Designing a minibinder against the methyltransferase RsmG

The surface covered by the binder comprised a β-strand of the target, its flanking loops, and parts of the neighboring strands and helices. The target was the 16S rRNA (guanine(527)-N(7))-methyltransferase RsmG from Candidatus Pelagibacteraceae, possibly a single domain of it, and the binder was an 89-residue miniprotein.

Target sequence: MQKEEVLQILKKKIGFSYNSVDKLEIYHDFLIKSNKKYNLISKNTEKNIWHRHILDSAQLLLFINLKSKTVIVDLGTGAGFPGLVLAIYGDSIPFHVKLYEKSPVKRAFLREIIKKLTLKKC

Starting binder sequence: RRARLRAIPSDDGYPYVVIGPGSPPFGKLDLRELLSRLRRRARRLSPEELAEAIAELFARAIEAAGLDPSDFYVIVQPDGRVFVYQKSQ

Computed backbone of the complex, before any changes:
């Protein structure tokens, strides 16, 4: 599935705002850059992050009714999947996402991208 | 992938666990105890406090069952229902 098709699904079917899609693009680009230095995601899926990671994470929103005061706990978010994608979706909605990760390298990546995106609910 | 997610319906608003294929309840994980503790705590906790309690309790229970907590995420609805999902592998 190509990037353009993924973006249409995210916007039209799942309901990502244009601002949230812009944040996903920043996240995608930073992940590729960071993956050159670290093994945040496998090389097999790096060429297809939009489908294999971002859309796969966002598909959860079709089955989850996110309400005000909903709390999401991602117990091992890795490179931010699914938790960071859900946080980007919900940045304008009053629900809460907690991201947990044991790896110091992955935590540093997560802290940097949360800062870059000005995510309030992580 | 979707075959790994199962919903355990709640008709009364109490917390339920949703566990995908290969879920960890076998002998070393007592989901009834954990759900009972979460129900009592969820009514008195802020969302942040609830997330911390969930992270601590579920991570320990999952590890005790010989499973990796990083394979799971948890959703708590405002009515107190709790859903545990296994991530796609």
């Amino acid at each position: 599935m190509q990037k353009e098709e993924v973006l249409q699904i995210l916007k039209k079917k799942i309901g990502f705002s244009y601002n949230s899609v812009d944040k996903l693009e920043i996240y995608h680009d930073f992940l590729i850059k960071s993956n050159k230095k670290y093994n945040l995601i496998s090389k097999n899926t790096e060429k297809n992050i939009w489908h294999r990671h971002i859309l796969d994470s966002a598909q959860l929103l079709l089955f989850i009714n996110l309400k005000s005061k909903t709390v999401i706990v991602d117990l091992g978010t890795g490179a931010g999947f699914p938790g960071l994608v859900l946080a980007i979706y919900g940045d304008s909605i009053p629900f809460h996402v907690k991201l947990y990760e044991k790896s110091p390298v992955k935590r540093a990546f997560l802290r940097e991208i949360i800062k870059k995106l000005t995510l309030k609910k992580c | 992938r979707r075959a790994r997610l199962r919903a355990i319906p709640s008709d009364d608003g109490y917390p339920y666990v949703v566990i995908g294929p290969g879920s960890p309840p076998f002998g070393k994980l007592d989901l009834r105890e954990l759900l009972s503790r979460l129900r009592r705590r969820a009514r008195r906790l802020s969302p942040e406090e609830l997330a911390e309690a969930i992270a601590e309790l579920f991570a320990r229970a999952i590890e005790a069952a010989g499973l990796d907590p990083s394979d799971f995420y948890v959703i708590v609805q405002p009515d107190g229902r709790v859903f545990v999902y296994q991530k796609s592998q």

All structures and outcomes here were computed rather than measured, so every statement about binding is a prediction from a modeled interface. Each variant was compared with the working design, the best so far, and its mutations were carried forward only if it ranked better. Mutations always refer to the binder.

Tyrosine in place of Phe72, on the binder's second strand, was predicted to be harmless but no improvement. Both residues hydrogen-bonded to target Leu75 through the backbone, which the added hydroxyl does not alter. The pose shifted, and the binder's second helix traded some contacts for others. Phenylalanine stayed.

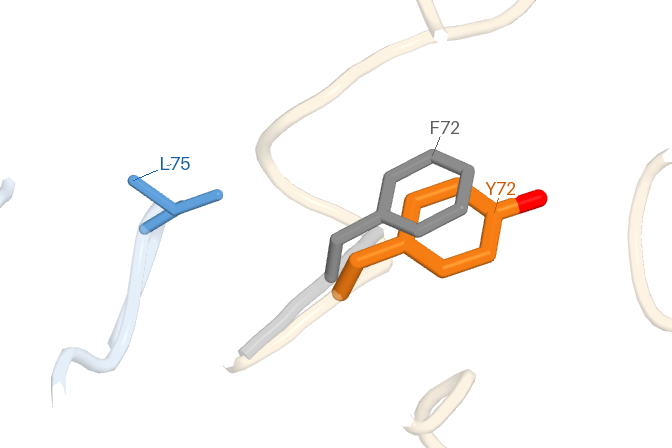
Tyrosine in place of Phe72 beside target Leu75, with the old side chain in gray, the new one in orange and target residues in blue. The close-ups each come from a single predicted structure, whose polar contacts are dashed; the discussion ignores those that don't recur across predictions.

Valine in place of Ile75, further along that strand, ranked better and entered the working design. The smaller side chain still rested against target Ile64 and Ile72, while binder Pro78 lost its contact with target Thr70. Valine suits a β-strand and may have fitted this hydrophobic spot more easily, though no new contact explained the gain.

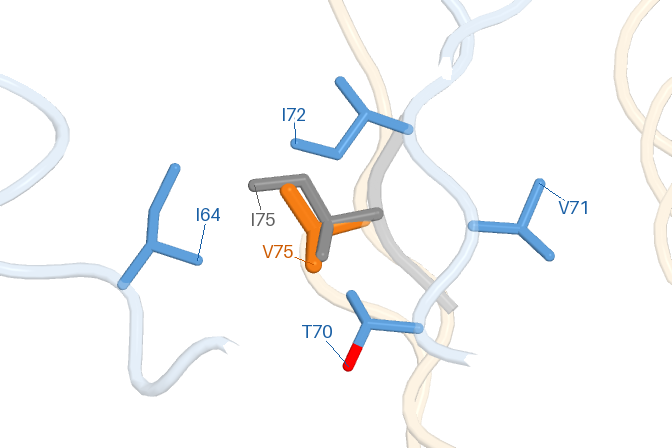
Valine in place of Ile75, with target Ile64, Thr70, Val71 and Ile72.

Arginine in place of Lys87, in a loop near the binder's C-terminus, was computed to be unfavorable. It kept the salt bridge to target Asp74 and the hydrogen bond to the backbone of target Gly76. However, it lost lysine's contact with target Pro82, and binder Ser70 came away from Gly76. The broad guanidinium group probably fitted less well than a slender lysine.

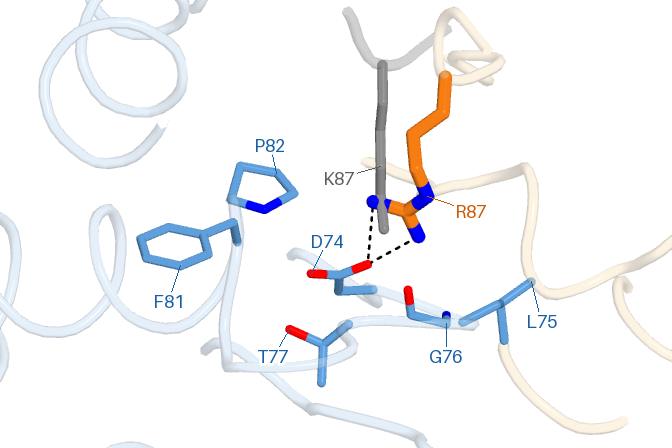
Arginine in place of Lys87, with target Asp74, Gly76 and Pro82.

With arginine in place of Tyr85, on the third strand, the variant ranked far worse. Tyrosine had lain against target Ile64, whereas the variant could not be positioned reliably on the target. Replacing an aromatic ring with a flexible, charged group at a hydrophobic patch was a likely cause.

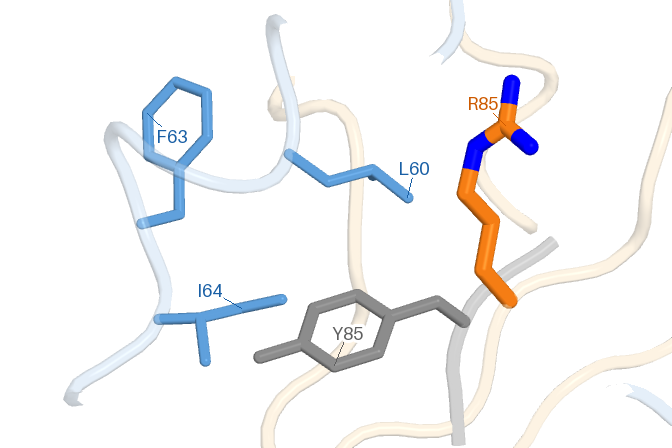
Arginine in place of Tyr85, with target Leu60, Phe63 and Ile64.

Glycine in place of Ser70, together with arginine in place of Lys87, was predicted to be very harmful. Arginine again kept its polar bonds and lost target Pro82. Serine had sat against target Gly76, but glycine only grazed that residue and Leu75. Since arginine alone had cost less, glycine appeared to add to the penalty, perhaps by loosening the loop leading into the second strand.

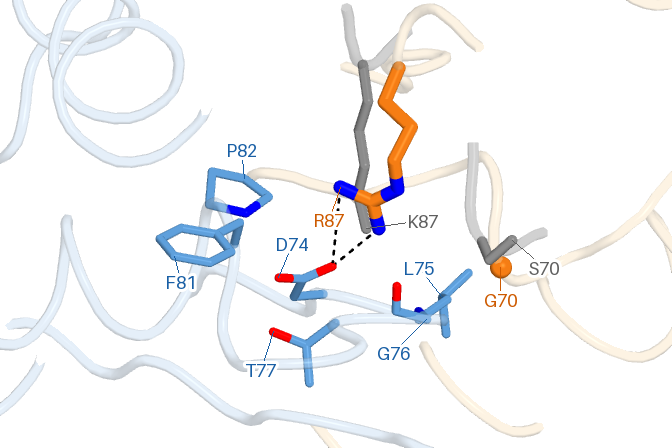
Glycine in place of Ser70 and arginine in place of Lys87, with target Asp74, Leu75, Gly76 and Pro82.

A variant with valine in place of Ile54, threonine in place of Val74 and methionine in place of Gln77 ranked far worse. Its placement was too uncertain to assign contacts. Previously, Ile54 on the second helix had touched target Val73, Val74 had paired with that residue's backbone, and Gln77 had hydrogen-bonded to target Thr70 and the Asn65 backbone. Methionine cannot replace those glutamine bonds, but the loss could not be traced to one mutation.

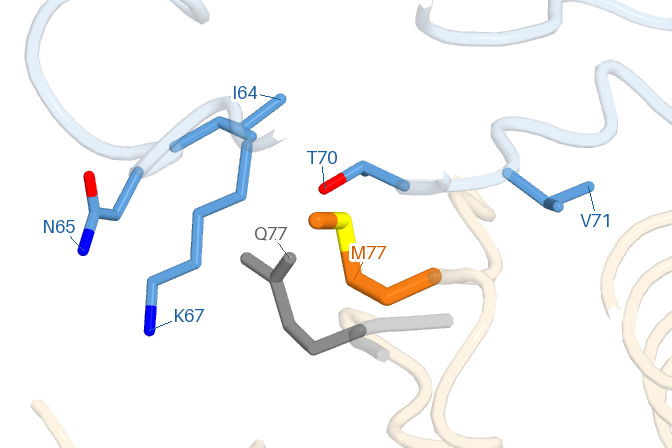
Methionine in place of Gln77, laid onto the earlier design's pose, with target Asn65, Lys67 and Thr70.

Glutamate in place of Ala55, alanine in place of Phe72 and leucine in place of Lys87 were together computed to be strongly unfavorable. No dependable pose emerged. The variant put a charge where a small helix residue had met target Tyr100, removed a large ring from the pairing strand, and gave up the charge that complemented target Asp74. Any of these could have contributed.

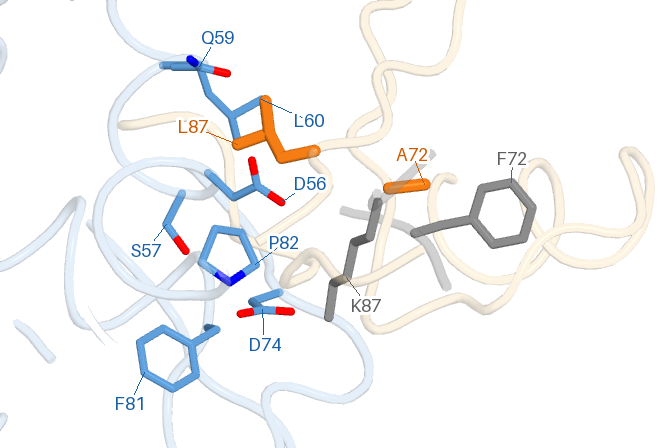
Alanine in place of Phe72 and leucine in place of Lys87, laid onto the earlier design's pose, with target Leu60, Asp74, Phe81 and Pro82.

Combining glutamine in place of Ala3, phenylalanine in place of Val74 and alanine in place of Gln77 gave a variant that ranked worse. Position 3 had no lasting target contact either way. Phenylalanine kept the backbone pairing with target Val73 and also reached target Leu75, but alanine lost glutamine's bonds to target Asn65 and Thr70. That loss may have outweighed the added packing.

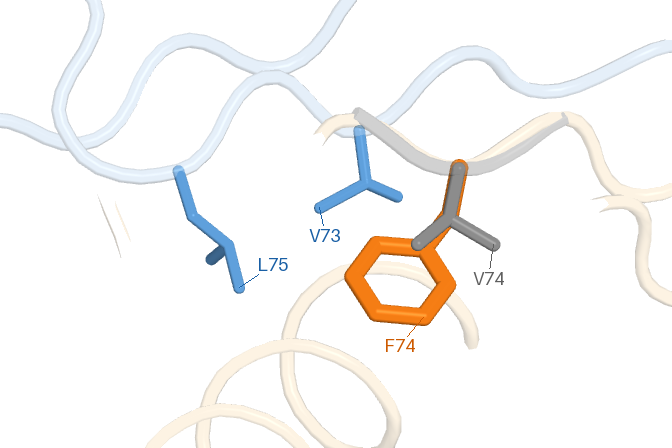
Phenylalanine in place of Val74, with target Val73 and Leu75.

Tyrosine in place of Asp12 and valine in place of Tyr73 were jointly predicted to be helpful, and both joined the working design. Loop position 12 remained without a steady partner. On the second strand, tyrosine had touched target Leu60 and Pro82, whereas valine touched target Asp74 and Pro82. The second helix also rearranged its contacts, with Glu48 gaining target His96 and Ala51 moving from target Lys98 to Val71. A smaller strand residue may have let the binder settle better, although it was not tested alone.

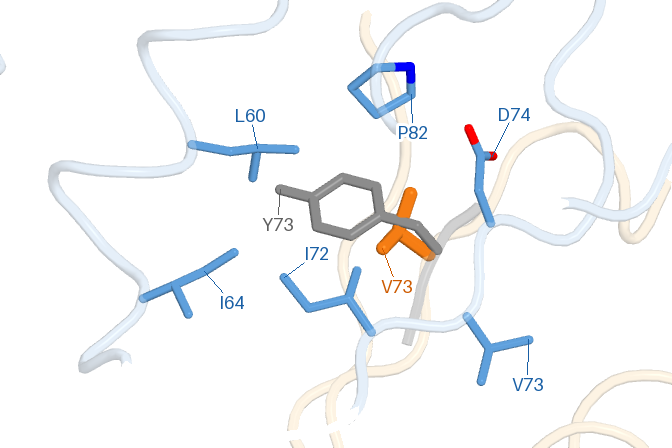
Valine in place of Tyr73, with target Leu60, Asp74 and Pro82.

The pairing of leucine in place of Gln77 with threonine in place of Pro78 ranked far worse. Leucine only brushed target Asn65 and Thr70, to which glutamine had hydrogen-bonded. Threonine, in the turn after the strand, kept proline's contact with target Lys69 but lost Lys67. This polar loop seemed to favor a hydrogen-bonding partner, and proline's rigidity may also have mattered.

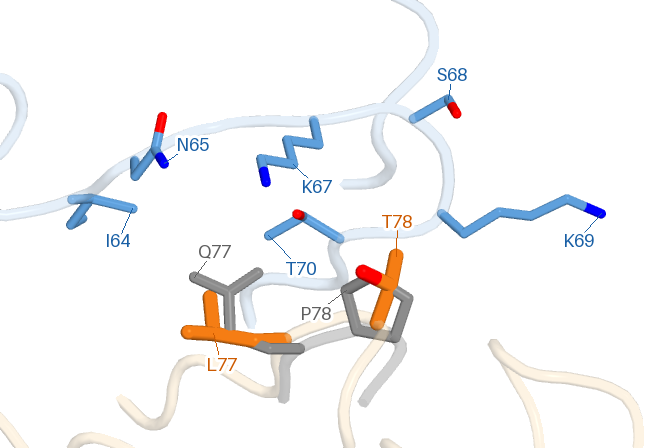
Leucine in place of Gln77 and threonine in place of Pro78, with target Asn65, Lys67, Lys69 and Thr70.

Asparagine in place of Arg2, with arginine in place of Glu48, left the ranking essentially unchanged, so neither was adopted. Position 2 made no persistent contact. On the second helix, arginine still touched target His96 but lacked glutamate's hydrogen bond to it and its contact with target Lys98. The hydrogen bond to target Tyr100 passed from binder Glu52 to Glu56, and binder Val73 gained target Leu60, so gains and losses may have canceled.

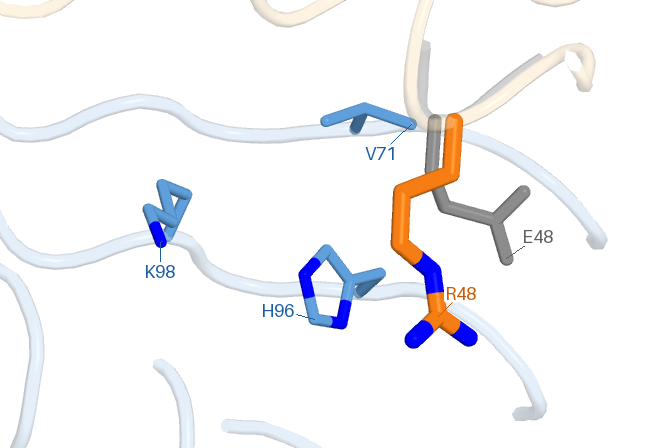
Arginine in place of Glu48, with target Val71, His96 and Lys98.

Phenylalanine in place of Ile8, glutamate in place of Tyr12 and arginine in place of Glu48 ranked better as a set, which became the working design. This time Arg48 both touched and hydrogen-bonded to target His96. Loop positions 8 and 12 had no steady target contact, yet binder Ile19 gained target Phe63 and binder Phe83 gained target Ile64. Hydrogen bonds to target Tyr100 and Thr70 were lost. Because Arg48 had brought no gain in its earlier combination, the loop mutations may have helped indirectly by improving hydrophobic packing.

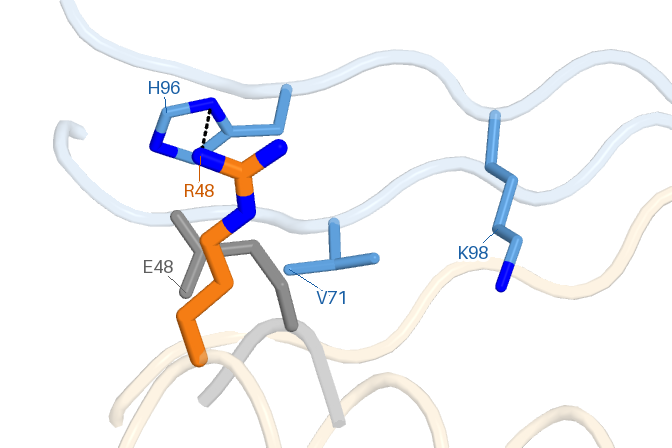
Arginine in place of Glu48, with target Val71, His96 and Lys98.

Aspartate in place of Glu52 and valine in place of Pro69 were computed to be unfavorable together. Valine touched target Leu75 as proline had. On the second helix, the shorter aspartate hydrogen-bonded to target Tyr100 instead of forming glutamate's salt bridge with target Lys98. The pose moved, separating Arg48 from target His96 and Ile19 from target Phe63, and those losses plausibly outweighed the new contacts.

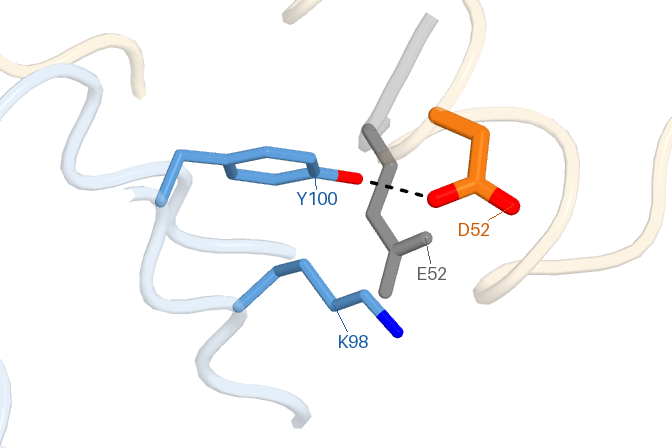
Aspartate in place of Glu52, with the old binder laid onto the new pose, beside target Lys98 and Tyr100.

When aspartate in place of Glu52 was combined with asparagine in place of Phe72, the variant ranked far worse. The modeling yielded no trustworthy arrangement of the complex. Phe72 had bonded to target Leu75 through its backbone, so its ring may have served mainly to support the binder's own strand. That would fit the tolerance of tyrosine and the poor results with alanine and asparagine, though both came with other mutations.

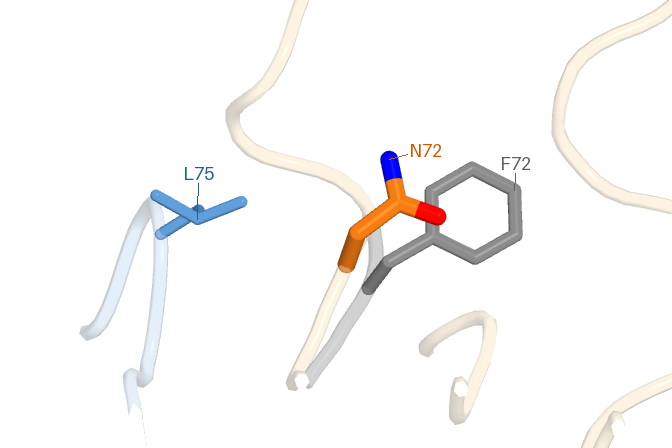
Asparagine in place of Phe72, with target Leu75.

Tryptophan in place of Pro69, alongside lysine in place of Val76, was predicted to be harmful. The large ring extended this loop position's reach from target Leu75 to Gly76, Tyr100 and Lys102, and lysine preserved the backbone bond to target Val71. However, the binder shifted, again losing the contacts of Arg48 with target His96 and of Ile19 with target Phe63. Extra local contact apparently did not compensate.

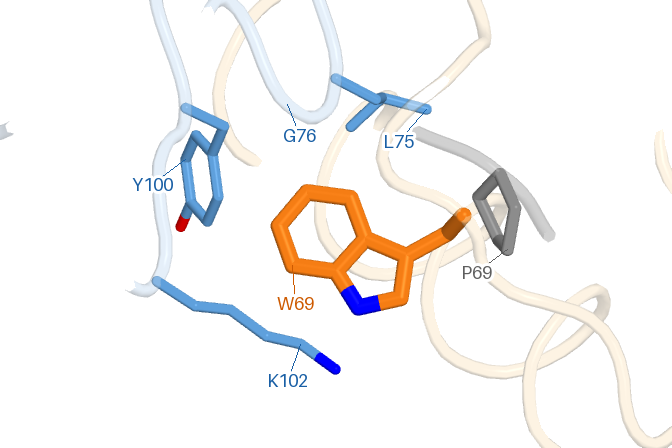
Tryptophan in place of Pro69, with target Leu75, Gly76, Tyr100 and Lys102.

Tyrosine in place of Glu12, arginine in place of Lys28 and leucine in place of Pro47 together ranked worse. Neither loop position held a target contact before or after. Leucine, early in the second helix, newly reached target Lys69 and Val71, while neighboring Arg48 lost its hydrogen bond to target His96. Removing proline may have disturbed the start of the helix, but the contacts did not settle the cause.

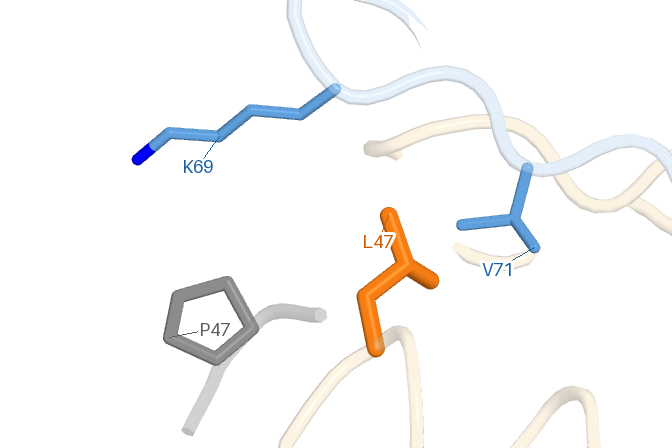
Leucine in place of Pro47, with target Lys69 and Val71.

Glutamate in place of Arg48 and alanine in place of Ser70 were computed to be unfavorable as a pair. Glutamate touched target Lys98 rather than His96, and alanine sat against target Gly76, which serine now only skimmed. The pose shifted, bringing Phe8 onto the target but pulling Ile19, Ala59 and Phe83 away from target Phe63, Leu75 and Ile64, respectively. Glutamate had served in earlier working designs, so the cost probably depended on its context.

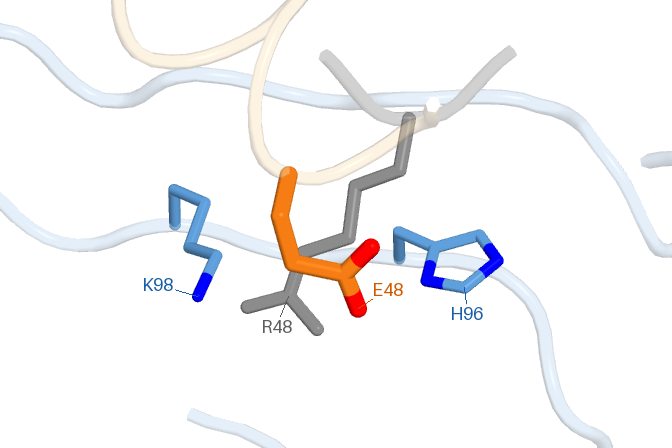
Glutamate in place of Arg48, with the old binder laid onto the new pose, beside target His96 and Lys98.

The best design overall carried phenylalanine in place of Ile8, glutamate in place of Asp12, arginine in place of Glu48, valine in place of Tyr73 and valine in place of Ile75. It ranked far better than the starting design, and its interface was predicted with confidence.

Final binder sequence: RRARLRAFPSDEGYPYVVIGPGSPPFGKLDLRELLSRLRRRARRLSPRELAEAIAELFARAIEAAGLDPSDFVVVVQPDGRVFVYQKSQ

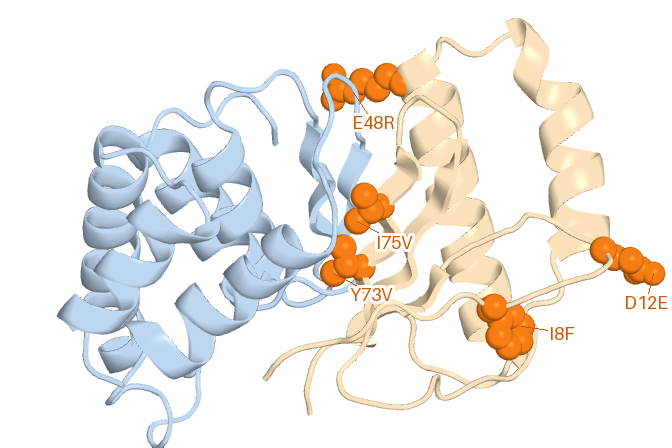
The final complex, with the target in pale blue, the binder in pale orange and side chains that differ from the start as orange spheres.

The predictions favored a binder built around strand pairing, with the backbones of binder residues 72, 74 and 76 bonded to target Leu75, Val73 and Val71. They preferred an aromatic ring at 72 and compact valines at 73 and 75. Beside that strand, target Leu60, Phe63 and Ile64 were best covered by hydrophobic binder residues, notably Ile19, Phe83 and Tyr85.

At the ends of the strand, the favored partners were binder Lys87 for target Asp74, Gly76 and Pro82, and binder Gln77 and Pro78 for the target loop from Asn65 to Thr70. On the second helix, the best design set small alanines against the target's strand, Glu52 and Glu56 against target Lys98, and Arg48 against target His96.

The predictions argued against arginine at 85 or 87 and glycine at 70. Less certainly, because these came in combinations, they disfavored a nonpolar residue at 77, a small one at 72, aspartate at 52 and replacing the prolines at 47, 69 or 78. Overall, they favored preserving the fit across the whole surface over adding bulk at any one spot.